Target, an aldehyde-activating protein from Pseudomonadota: MLNASCHCGNIQLTIPKPESLTSCNCSICHRLAALWGNYPPQDVLLNIGQGGTEIYSHGDEYIHFHRCRKCGCTTHYTLTEKAGREKTAVNFRMVDPAAAQDIKVRRFDGADTWTFIDE

Starting design, an antibody Fv: VH: EVQLVESGGGLVKPGGSLRLSCAASGFKTDSRSSHWVRQTPEKRLEWVATITKDGDKTYFPDSVKGRFTISRDNAKNSLYLQMNSLRAEDTAVYYCARRPSSSDDIMSGRHLVWGQGTTVTVSS VL: DIVMTQTPLSLSVTPGQPASISCKSSQRLEGWFGFSNLNWYLQKPGQSPQLLIYYADNRASGVPDRFSGSGSGTDFTLKISRVEAEDVGVYYCMQRVGHDRTFGGGTKVEIK

Computed backbone of the complex, before any changes:
């Protein structure tokens, strides 16, 4: 199991080690500099402290991006009811780099083709 | 409001060439990958070509590879299909298709808007 | 290439009755986000194909709720809870896992 947290510790996540991470180049993922590990929601142990969270959603609002209200780190995203399914993606920028250094990173062209790059 | 219009279809003899054009309105010219899809007389739909938004990569099925070329002119909001060495089995209605340029969403940005089609007939 | 097998080839339905169309793929269609890269199109007589369902179970804008998609992996279904005269046409499934697009053979839906 791996631990992820925002910078101030207000949001804590406990997750299994994934087979790979995804680096998406779409406009929001680029700005977040995010590395996504994807999970069934039941595999993510989430603890939100007294500081609380905020949600950002844009476009057709299929995705809620969650961030720490105290330090502003985007820790994970969830799918909205419009998506008709459930997933939690954890931002591995919130994981200690030493704990994640051996996990394969796949590049995804979310900005255009919706295919993995160089595969 | 948002439209793709194909042109350049016609009757051509086997071995001939034809150039199809697709003009887009209501889209940003360079934001999304674009496609050609054809519908045979038997009503089968067949993917024919893909070009990335900047034109730096193109993709074709084996049935047309080496004979067809796809290109775009983003300043003119236009997509092209150059068809060479045409065969009878290339007879079809040819559609251009692309993602809506306004979508930057993970979900809704992956569906396609289709044009009305242009007919290519390859016959002696 | 991913082969898409669509059944039945044609379907004649009494108005108001349900209809069901099957689409099977030779490979799993799961995408990066866990959504299936499977769309359904309807081509009405004299028209170009129009998007009906995307990512297996999401209705496109303006599509009535009598249309529903389901399935995952390699097995997908389109259902029409009550067929109406305007639903006549040819239904196609399409996969878009990679750069290629492959289509099912089509299902012609008619009113009897």
């Amino acid at each position: 199991m791996l631990n992820a947290s925002c910078h101030c510790g207000n949001i804590q996540l406990t997750i299994p080690k994934p087979e790979s991470l995804t680096s998406c180049n779409c406009s929001i993922c680029h700005r977040l500099a995010a590395l996504w590990g994807n999970y069934p929601p039941q595999d993510v142990l989430l603890n939100i402290g007294q500081g609380g969270t905020e949600i950002y959603s844009h476009g057709d609002e299929y995705i809620h991006f969650h961030r720490c209200r105290k330090c502003g780190c985007t820790t994970h995203y969830t799918l909205t009811e419009k998506a008709g399914r459930e997933k939690t993606a954890v931002n591995f920028r919130m994981v200690d780099p030493a704990a994640a250094q051996d996990i394969k990173v796949r590049r995804f062209d979310g900005a255009d083709t919706w295919t993995f790059i160089d595969e | 409001e948002v439209q793709l219009v194909e042109s350049g279809g016609g009757l051509v003899k086997p071995g001939g060439s034809l150039r199809l054009s697709c003009a887009a309105s209501g889209f940003k010219t360079d934001s999304r990958s674009s496609h050609w899809v054809r519908q045979t007389p038997e009503k089968r739909l067949e993917w024919v070509a893909t070009i990335t938004k900047d034109g730096d990569k193109t993709y074709f099925p084996d049935s047309v590879k080496g004979r067809f070329t796809i290109s775009r002119d983003n300043a003119k909001n236009s997509l092209y299909l150059q068809m060479n060495s045409l065969r009878a089995e290339d007879t079809a209605v040819y559609y251009c298709a692309r993602r809506p340029s306004s979508s930057d969403d993970i979900m809704s940005g992956r569906h396609l808007v289709w044009g009305q089609g242009t007919t290519v007939t390859v016959s002696s | 290439d991913i082969v898409m097998t669509q059944t039945p080839l044609s379907l004649s339905v009494t108005p108001g009755q349900p209809a069901s169309i099957s689409c099977k793929s030779s490979q799993r269609l799961e995408g990066w986000f866990g959504f299936s890269n499977l769309n359904w199109y309807l081509q009405k007589p004299g028209q170009s194909p129009q998007l009906l369902i995307y990512y297996a179970d999401n209705r496109a804008s303006g599509v009535p709720d009598r249309f529903s998609g389901s399935g995952s992996g390699t097995d997908f279904t389109l259902k029409i809870s009550r067929v109406e005269a305007e639903d006549v046409g040819v239904y196609y499934c399409m996969q878009r896992v990679g750069h290629d697009r492959t289509f099912g053979g089509g299902t012609k839906v008619e009113i009897k």

The site combines target strand residues I63, Y77, L79 and K87 with the helix at A83 and loops carrying D60, Y62, R85 and A111 to T115. At the start, light W32, light F33 and light F35 in CDR-L1 lie against largely aromatic and aliphatic surfaces. CDR-H3 covers target D60, Y62, I63 and W114, while heavy S33, heavy K53 and heavy R99 hydrogen-bond to target D112.

Antibody residues are always marked heavy or light, and all others belong to the target. Numbering runs sequentially along each chain. All structures and binding effects here are computed, not measured.

## Variant 1

Heavy D105->G + light W32->F + light N58->V scores about level with the starting design, and the edits are not kept. Light F32 still lies against target T22, F108 and F116, but loses contact with W36 and, lacking the indole NH, the hydrogen bond to T22. Heavy D105 and light N58 only graze the target in this pose, so they have little to give up. The bond from light H99 to target T115 also goes. These losses have no clear net cost, although the edits could mask one another.

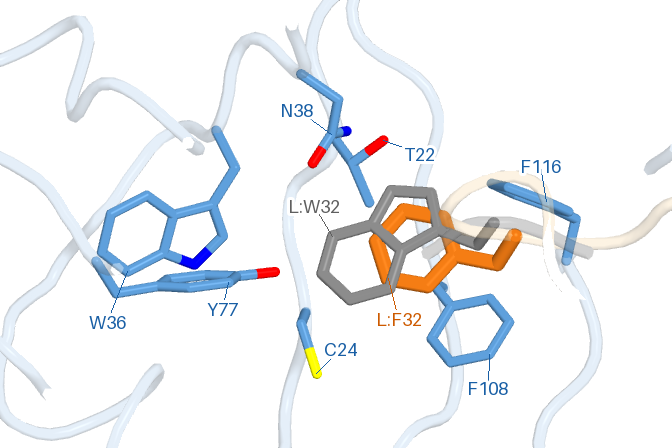
Light W32->F near target T22, W36, F108 and F116, with the old side chain in gray, the new one in orange and target residues in blue. The close-ups each come from a single predicted structure, whose polar contacts are dashed; some don't hold up in repeat predictions, and the text doesn't count them.

## Variant 2

Light F35->E is expected to hurt. The original ring rests against target L79, A83 and R85, and with glutamate the antibody cannot be placed reliably. An acid might seem a good partner for R85, but it probably suits the nonpolar L79 and A83 poorly.

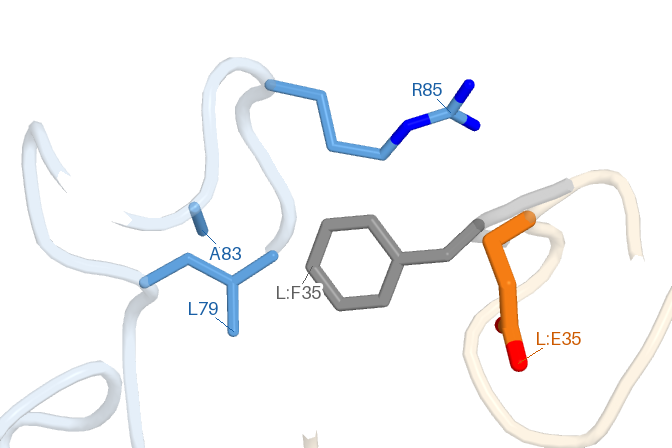
Light F35->E with target L79, A83 and R85.

## Variant 3

Light F35->L also scores below the starting design. Leucine keeps the position hydrophobic, yet the modelled complex is again too uncertain to read new contacts from. Taken with the glutamate result, this suggests that the patch at target L79, A83 and R85 prefers the size and flat face of a ring.

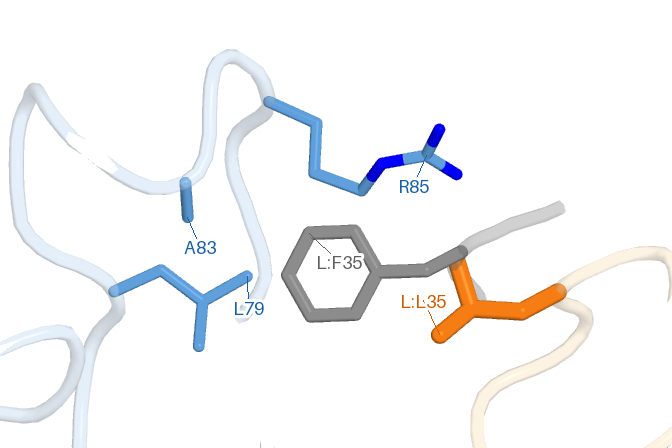
Light F35->L with target L79, A83 and R85.

## Variant 4

Heavy D104->L + heavy S108->T + light H99->P is predicted to diminish binding. Beforehand, heavy D104 touches target S27, heavy S108 touches D60, and light H99 sits against T113 and hydrogen-bonds to T115. The variant has no dependable pose for comparison. Proline cannot replace the histidine's hydrogen bond and may reshape CDR-L3, but the loss cannot be assigned to any one edit.

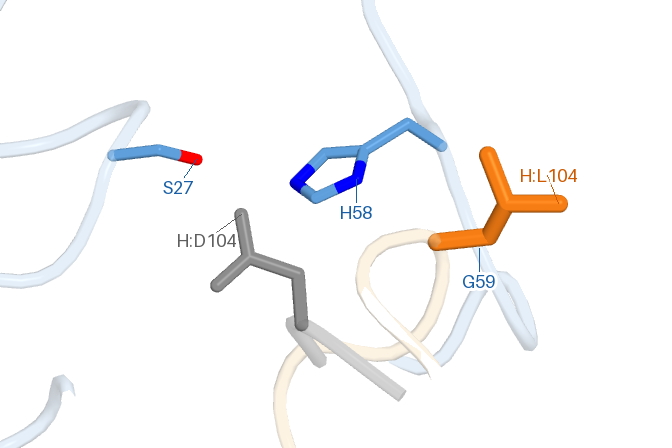
Heavy D104->L near target S27, H58 and G59, with the variant laid onto the earlier design's pose.

## Variant 5

Heavy D104->R + light F33->A + light R96->Q is expected to be a stronger binder and becomes the best design so far. Heavy position 104 trades its contact with target S27 for H58, to which it hydrogen-bonds through its own backbone. Light A33 only brushes R85 and K87, where the phenylalanine lay against Y77, K87 and W114. Light Q96 gives up the arginine's bond to the T113 backbone.

The pose also shifts. The backbones of heavy I106 and heavy M107 now bond to target D60, heavy M107 reaches W114, and light W32 leaves T22. Removing bulk from the light chain may let CDR-H3 settle more closely, although no edit is isolated here. All three are carried forward.

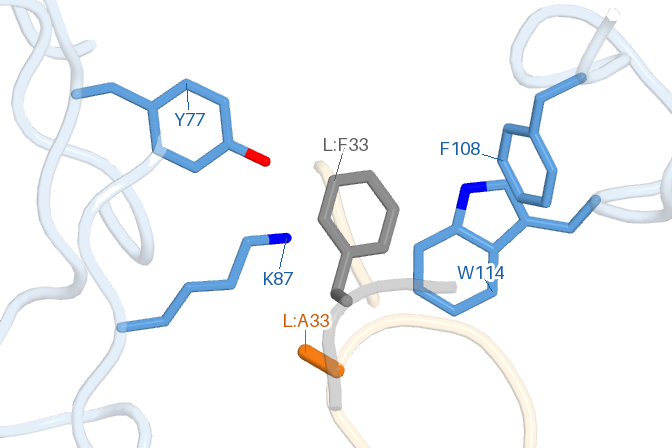
Light F33->A with target Y77, K87, F108 and W114.

## Variant 6

Heavy R99->L scores below the best design so far. The arginine donates hydrogen bonds to the backbone of target A111 and D112, whereas leucine has no side-chain donor and makes no lasting contact. The pose moves, and bonds from heavy S33 to D112 and from heavy D105 to D60 are lost. New bonds from heavy K53 and light E30 apparently do not compensate, which suggests that the arginine helps hold the heavy chain on this loop.

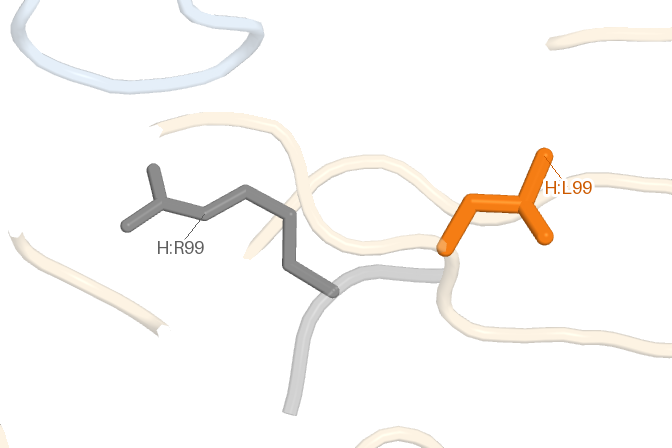
Heavy R99->L, with the old binder laid onto the new pose and no target residue near enough to draw.

## Variant 7

On its own, heavy D105->G is expected to give a weaker binder. In the current pose, the aspartate lies against target G59 and D60 and hydrogen-bonds to the D60 backbone, despite the neighboring negative charge. Glycine removes that repulsion but leaves only glancing contact, and may loosen CDR-H3. The same edit was part of the neutral variant 1, where the aspartate was hardly engaged, so its value probably depends on the pose.

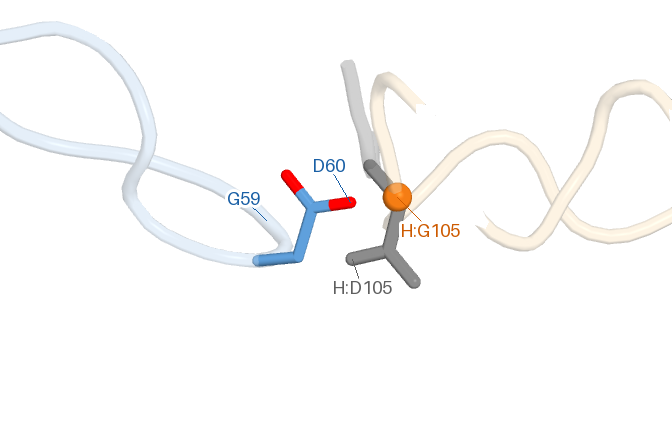
Heavy D105->G beside target G59 and D60.

## Variant 8

Light A33->D is predicted to diminish binding. Like alanine, the aspartate only skims target R85 and K87, forming no salt bridge with either, and it also grazes W114. Next door, light W32 moves off I63 and W114 toward T22 and N38. Heavy R110 loses its bond to the G110 backbone, while heavy K53 regains one to D112. An unpaired charge and a displaced tryptophan are plausible costs.

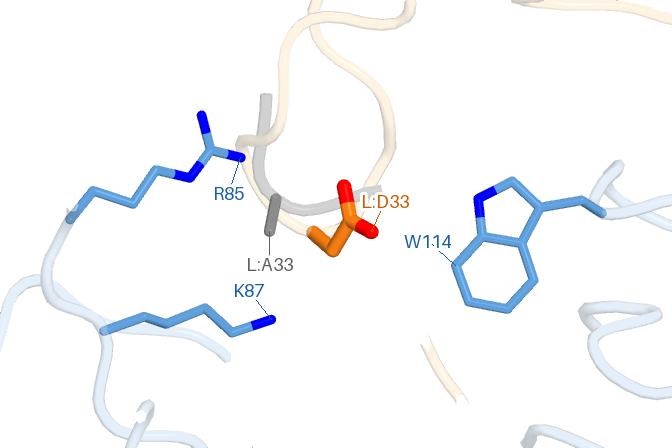
Light A33->D with target R85, K87 and W114.

## Variant 9

Light N58->R is predicted to boost binding greatly, and the edit is carried forward in the new best design so far. The asparagine in CDR-L2 hydrogen-bonds to target Y62. Arginine keeps that bond and also reaches the backbone of the helix residues K82 and A83. Elsewhere, heavy K53 gains a backbone bond to D112 and light H99 meets T113.

The likely advantage is a long side chain that can donate hydrogen bonds to carbonyls beyond asparagine's reach. This appears to outweigh the like charge of nearby target R85.

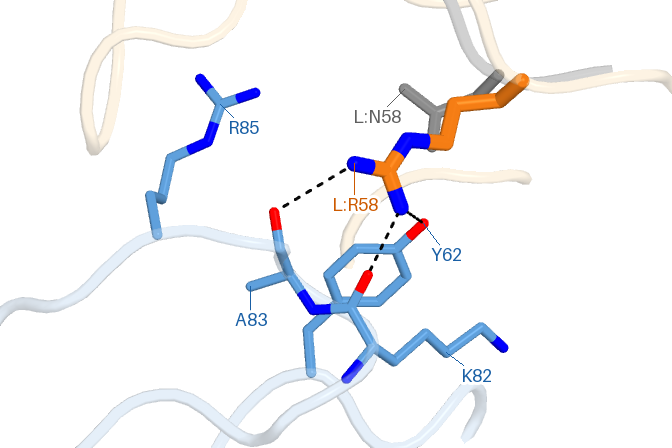
Light N58->R with target Y62, K82, A83 and R85.

## Variant 10

Heavy I106->S scores far below the best design so far. Isoleucine fits against target I63 and W114 while its backbone bonds to D60. The small, polar serine loses all of this except a faint touch on D60, and neighboring heavy D105 swings from D60 toward C26 and S27. A large side chain here seems both to cover the hydrophobic patch and to keep CDR-H3 aligned.

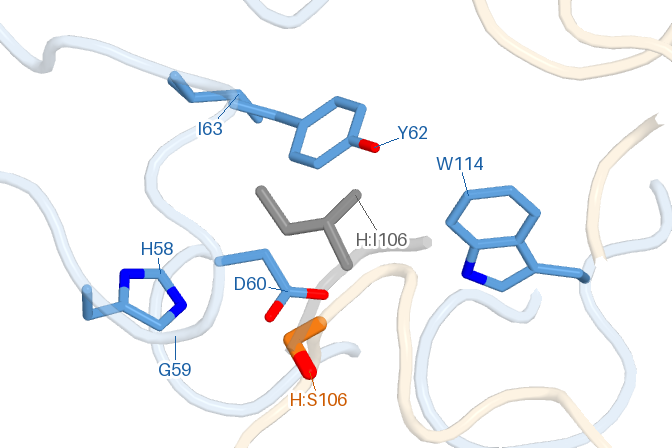
Heavy I106->S with target D60, Y62, I63 and W114.

## Variant 11

Heavy S33->T + heavy I106->R + heavy S108->T is expected to hurt. Both threonines preserve the serines' hydrogen bonds, and heavy T33 adds contact with target T113. Heavy R106 still meets D60, I63 and W114, and extends to Y62. At target D112, a bond from heavy K53 is lost and one from heavy R110 appears. The contacts do not explain the drop. Placing a charge on a hydrophobic patch is one possible cost, but that edit is not tested alone.

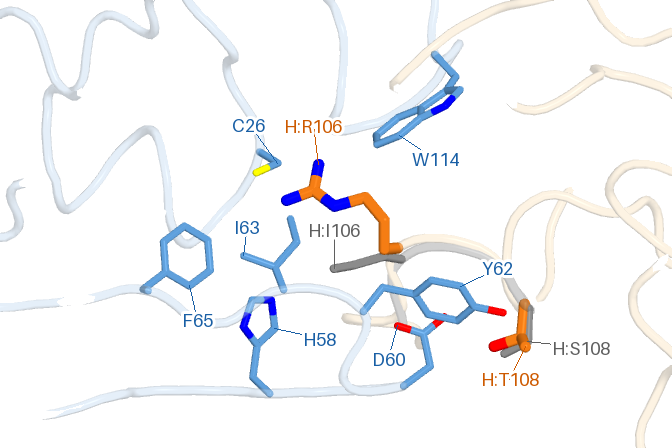
Heavy I106->R + heavy S108->T with target D60, Y62, I63, F65 and W114.

## Variant 12

With light W32->F alone, the antibody is expected to be a much weaker binder. The tryptophan now nestles among target I63, L79 and W114 and hydrogen-bonds to Y77. Phenylalanine keeps none of these contacts and rests on F108 instead. Heavy K53 also loses its bond to D112, and new heavy-chain contacts with A111 and F65 do not appear to make up the difference.

In variant 1, alongside other edits, phenylalanine retained much of the tryptophan's original seat. The seat it occupies since the pose changed seems to depend far more on the indole's size and NH.

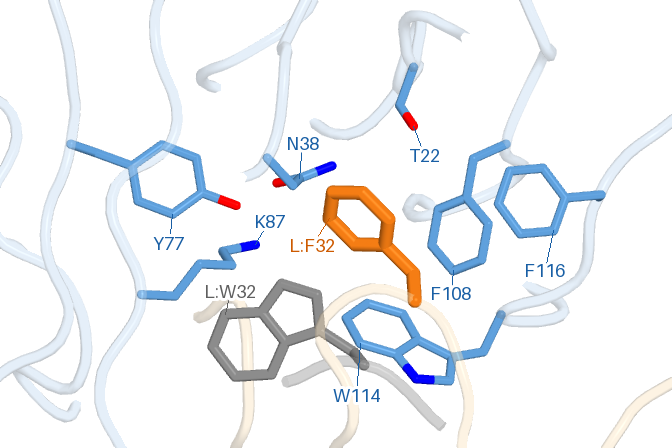
Light W32->F with target T22, Y77, F108, W114 and F116.

## Variant 13

Heavy S33->K + heavy R110->S + light R58->M is predicted to diminish binding sharply. The original residues all make hydrogen bonds: heavy S33 to target D112, heavy R110 to G110, and light R58 to Y62, K82 and A83. Heavy R110 also leans on W114. No trustworthy pose emerges for the variant. Methionine cannot reproduce arginine's hydrogen bonds, serine is much shorter than arginine, and lysine may crowd D112, so any of the edits could contribute.

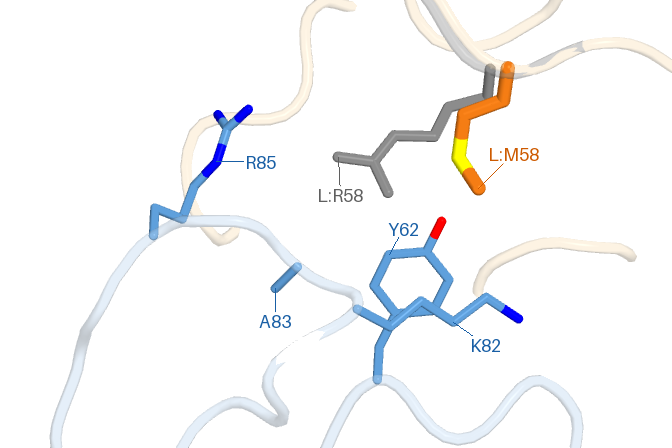
Light R58->M near target Y62, K82, A83 and R85, with the variant laid onto the earlier design's pose.

## Variant 14

Heavy R110->K leaves predicted binding essentially unchanged and is not kept. Lysine still lies against target W114, but the bond to the G110 backbone goes, as does the contact between light Y55 and W114. A long, positively charged side chain seems sufficient here, with that hydrogen bond adding little.

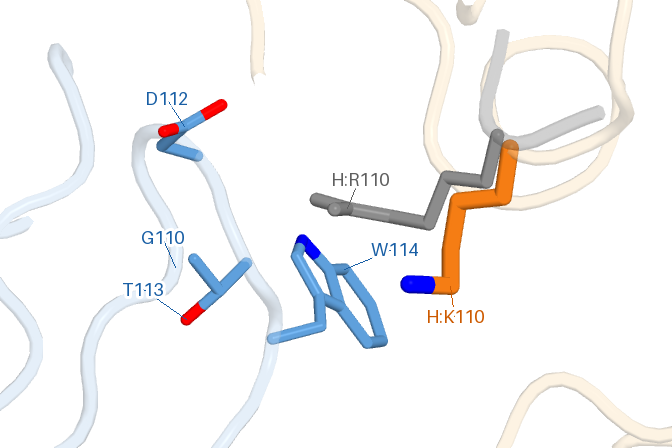
Heavy R110->K with target G110, D112, T113 and W114.

## Final design

The best design overall is variant 9, which carries heavy D104->R + light F33->A + light N58->R + light R96->Q. It scores far above the starting design, and its interface is predicted with confidence.

Final sequence: VH: EVQLVESGGGLVKPGGSLRLSCAASGFKTDSRSSHWVRQTPEKRLEWVATITKDGDKTYFPDSVKGRFTISRDNAKNSLYLQMNSLRAEDTAVYYCARRPSSSRDIMSGRHLVWGQGTTVTVSS VL: DIVMTQTPLSLSVTPGQPASISCKSSQRLEGWAGFSNLNWYLQKPGQSPQLLIYYADRRASGVPDRFSGSGSGTDFTLKISRVEAEDVGVYYCMQQVGHDRTFGGGTKVEIK

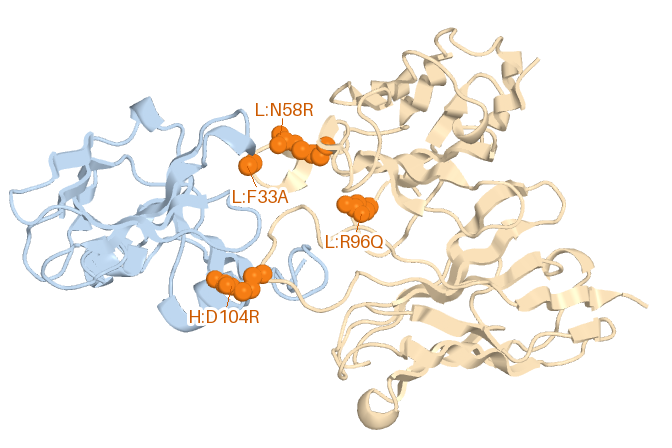
The whole final complex, with the target in pale blue, the binder in pale orange and the side chains that differ from the start as orange spheres.

## What this target wants

The predictions favor a hydrophobic center over target Y62, I63, L79 and W114. It is supplied by tryptophan at light 32, an aromatic ring at light 35, and the large nonpolar side chains of heavy I106 and heavy M107. Alanine is favored over aspartate at light 33. Its advantage over phenylalanine is seen only together with heavy R104 and light Q96, neither of which makes a steady contact in the final complex.

Around that center, the predictions favor hydrogen bonds to the target's backbone: arginine at light 58 for K82 and A83, arginine at heavy 99 for D112, and aspartate at heavy 105 for D60. The CDR-H3 backbone also grips D60, and heavy S33 and heavy K53 hold D112. Heavy 110 accepts either arginine or lysine against W114.

They disfavor shrinking light W32, light F35 or heavy I106, and removing the hydrogen-bonding side chains at heavy 99 or heavy 105. Charge matching alone is a poor guide here: acids placed near target R85 are expected to hurt, while an arginine beside it that reaches the backbone is expected to help greatly.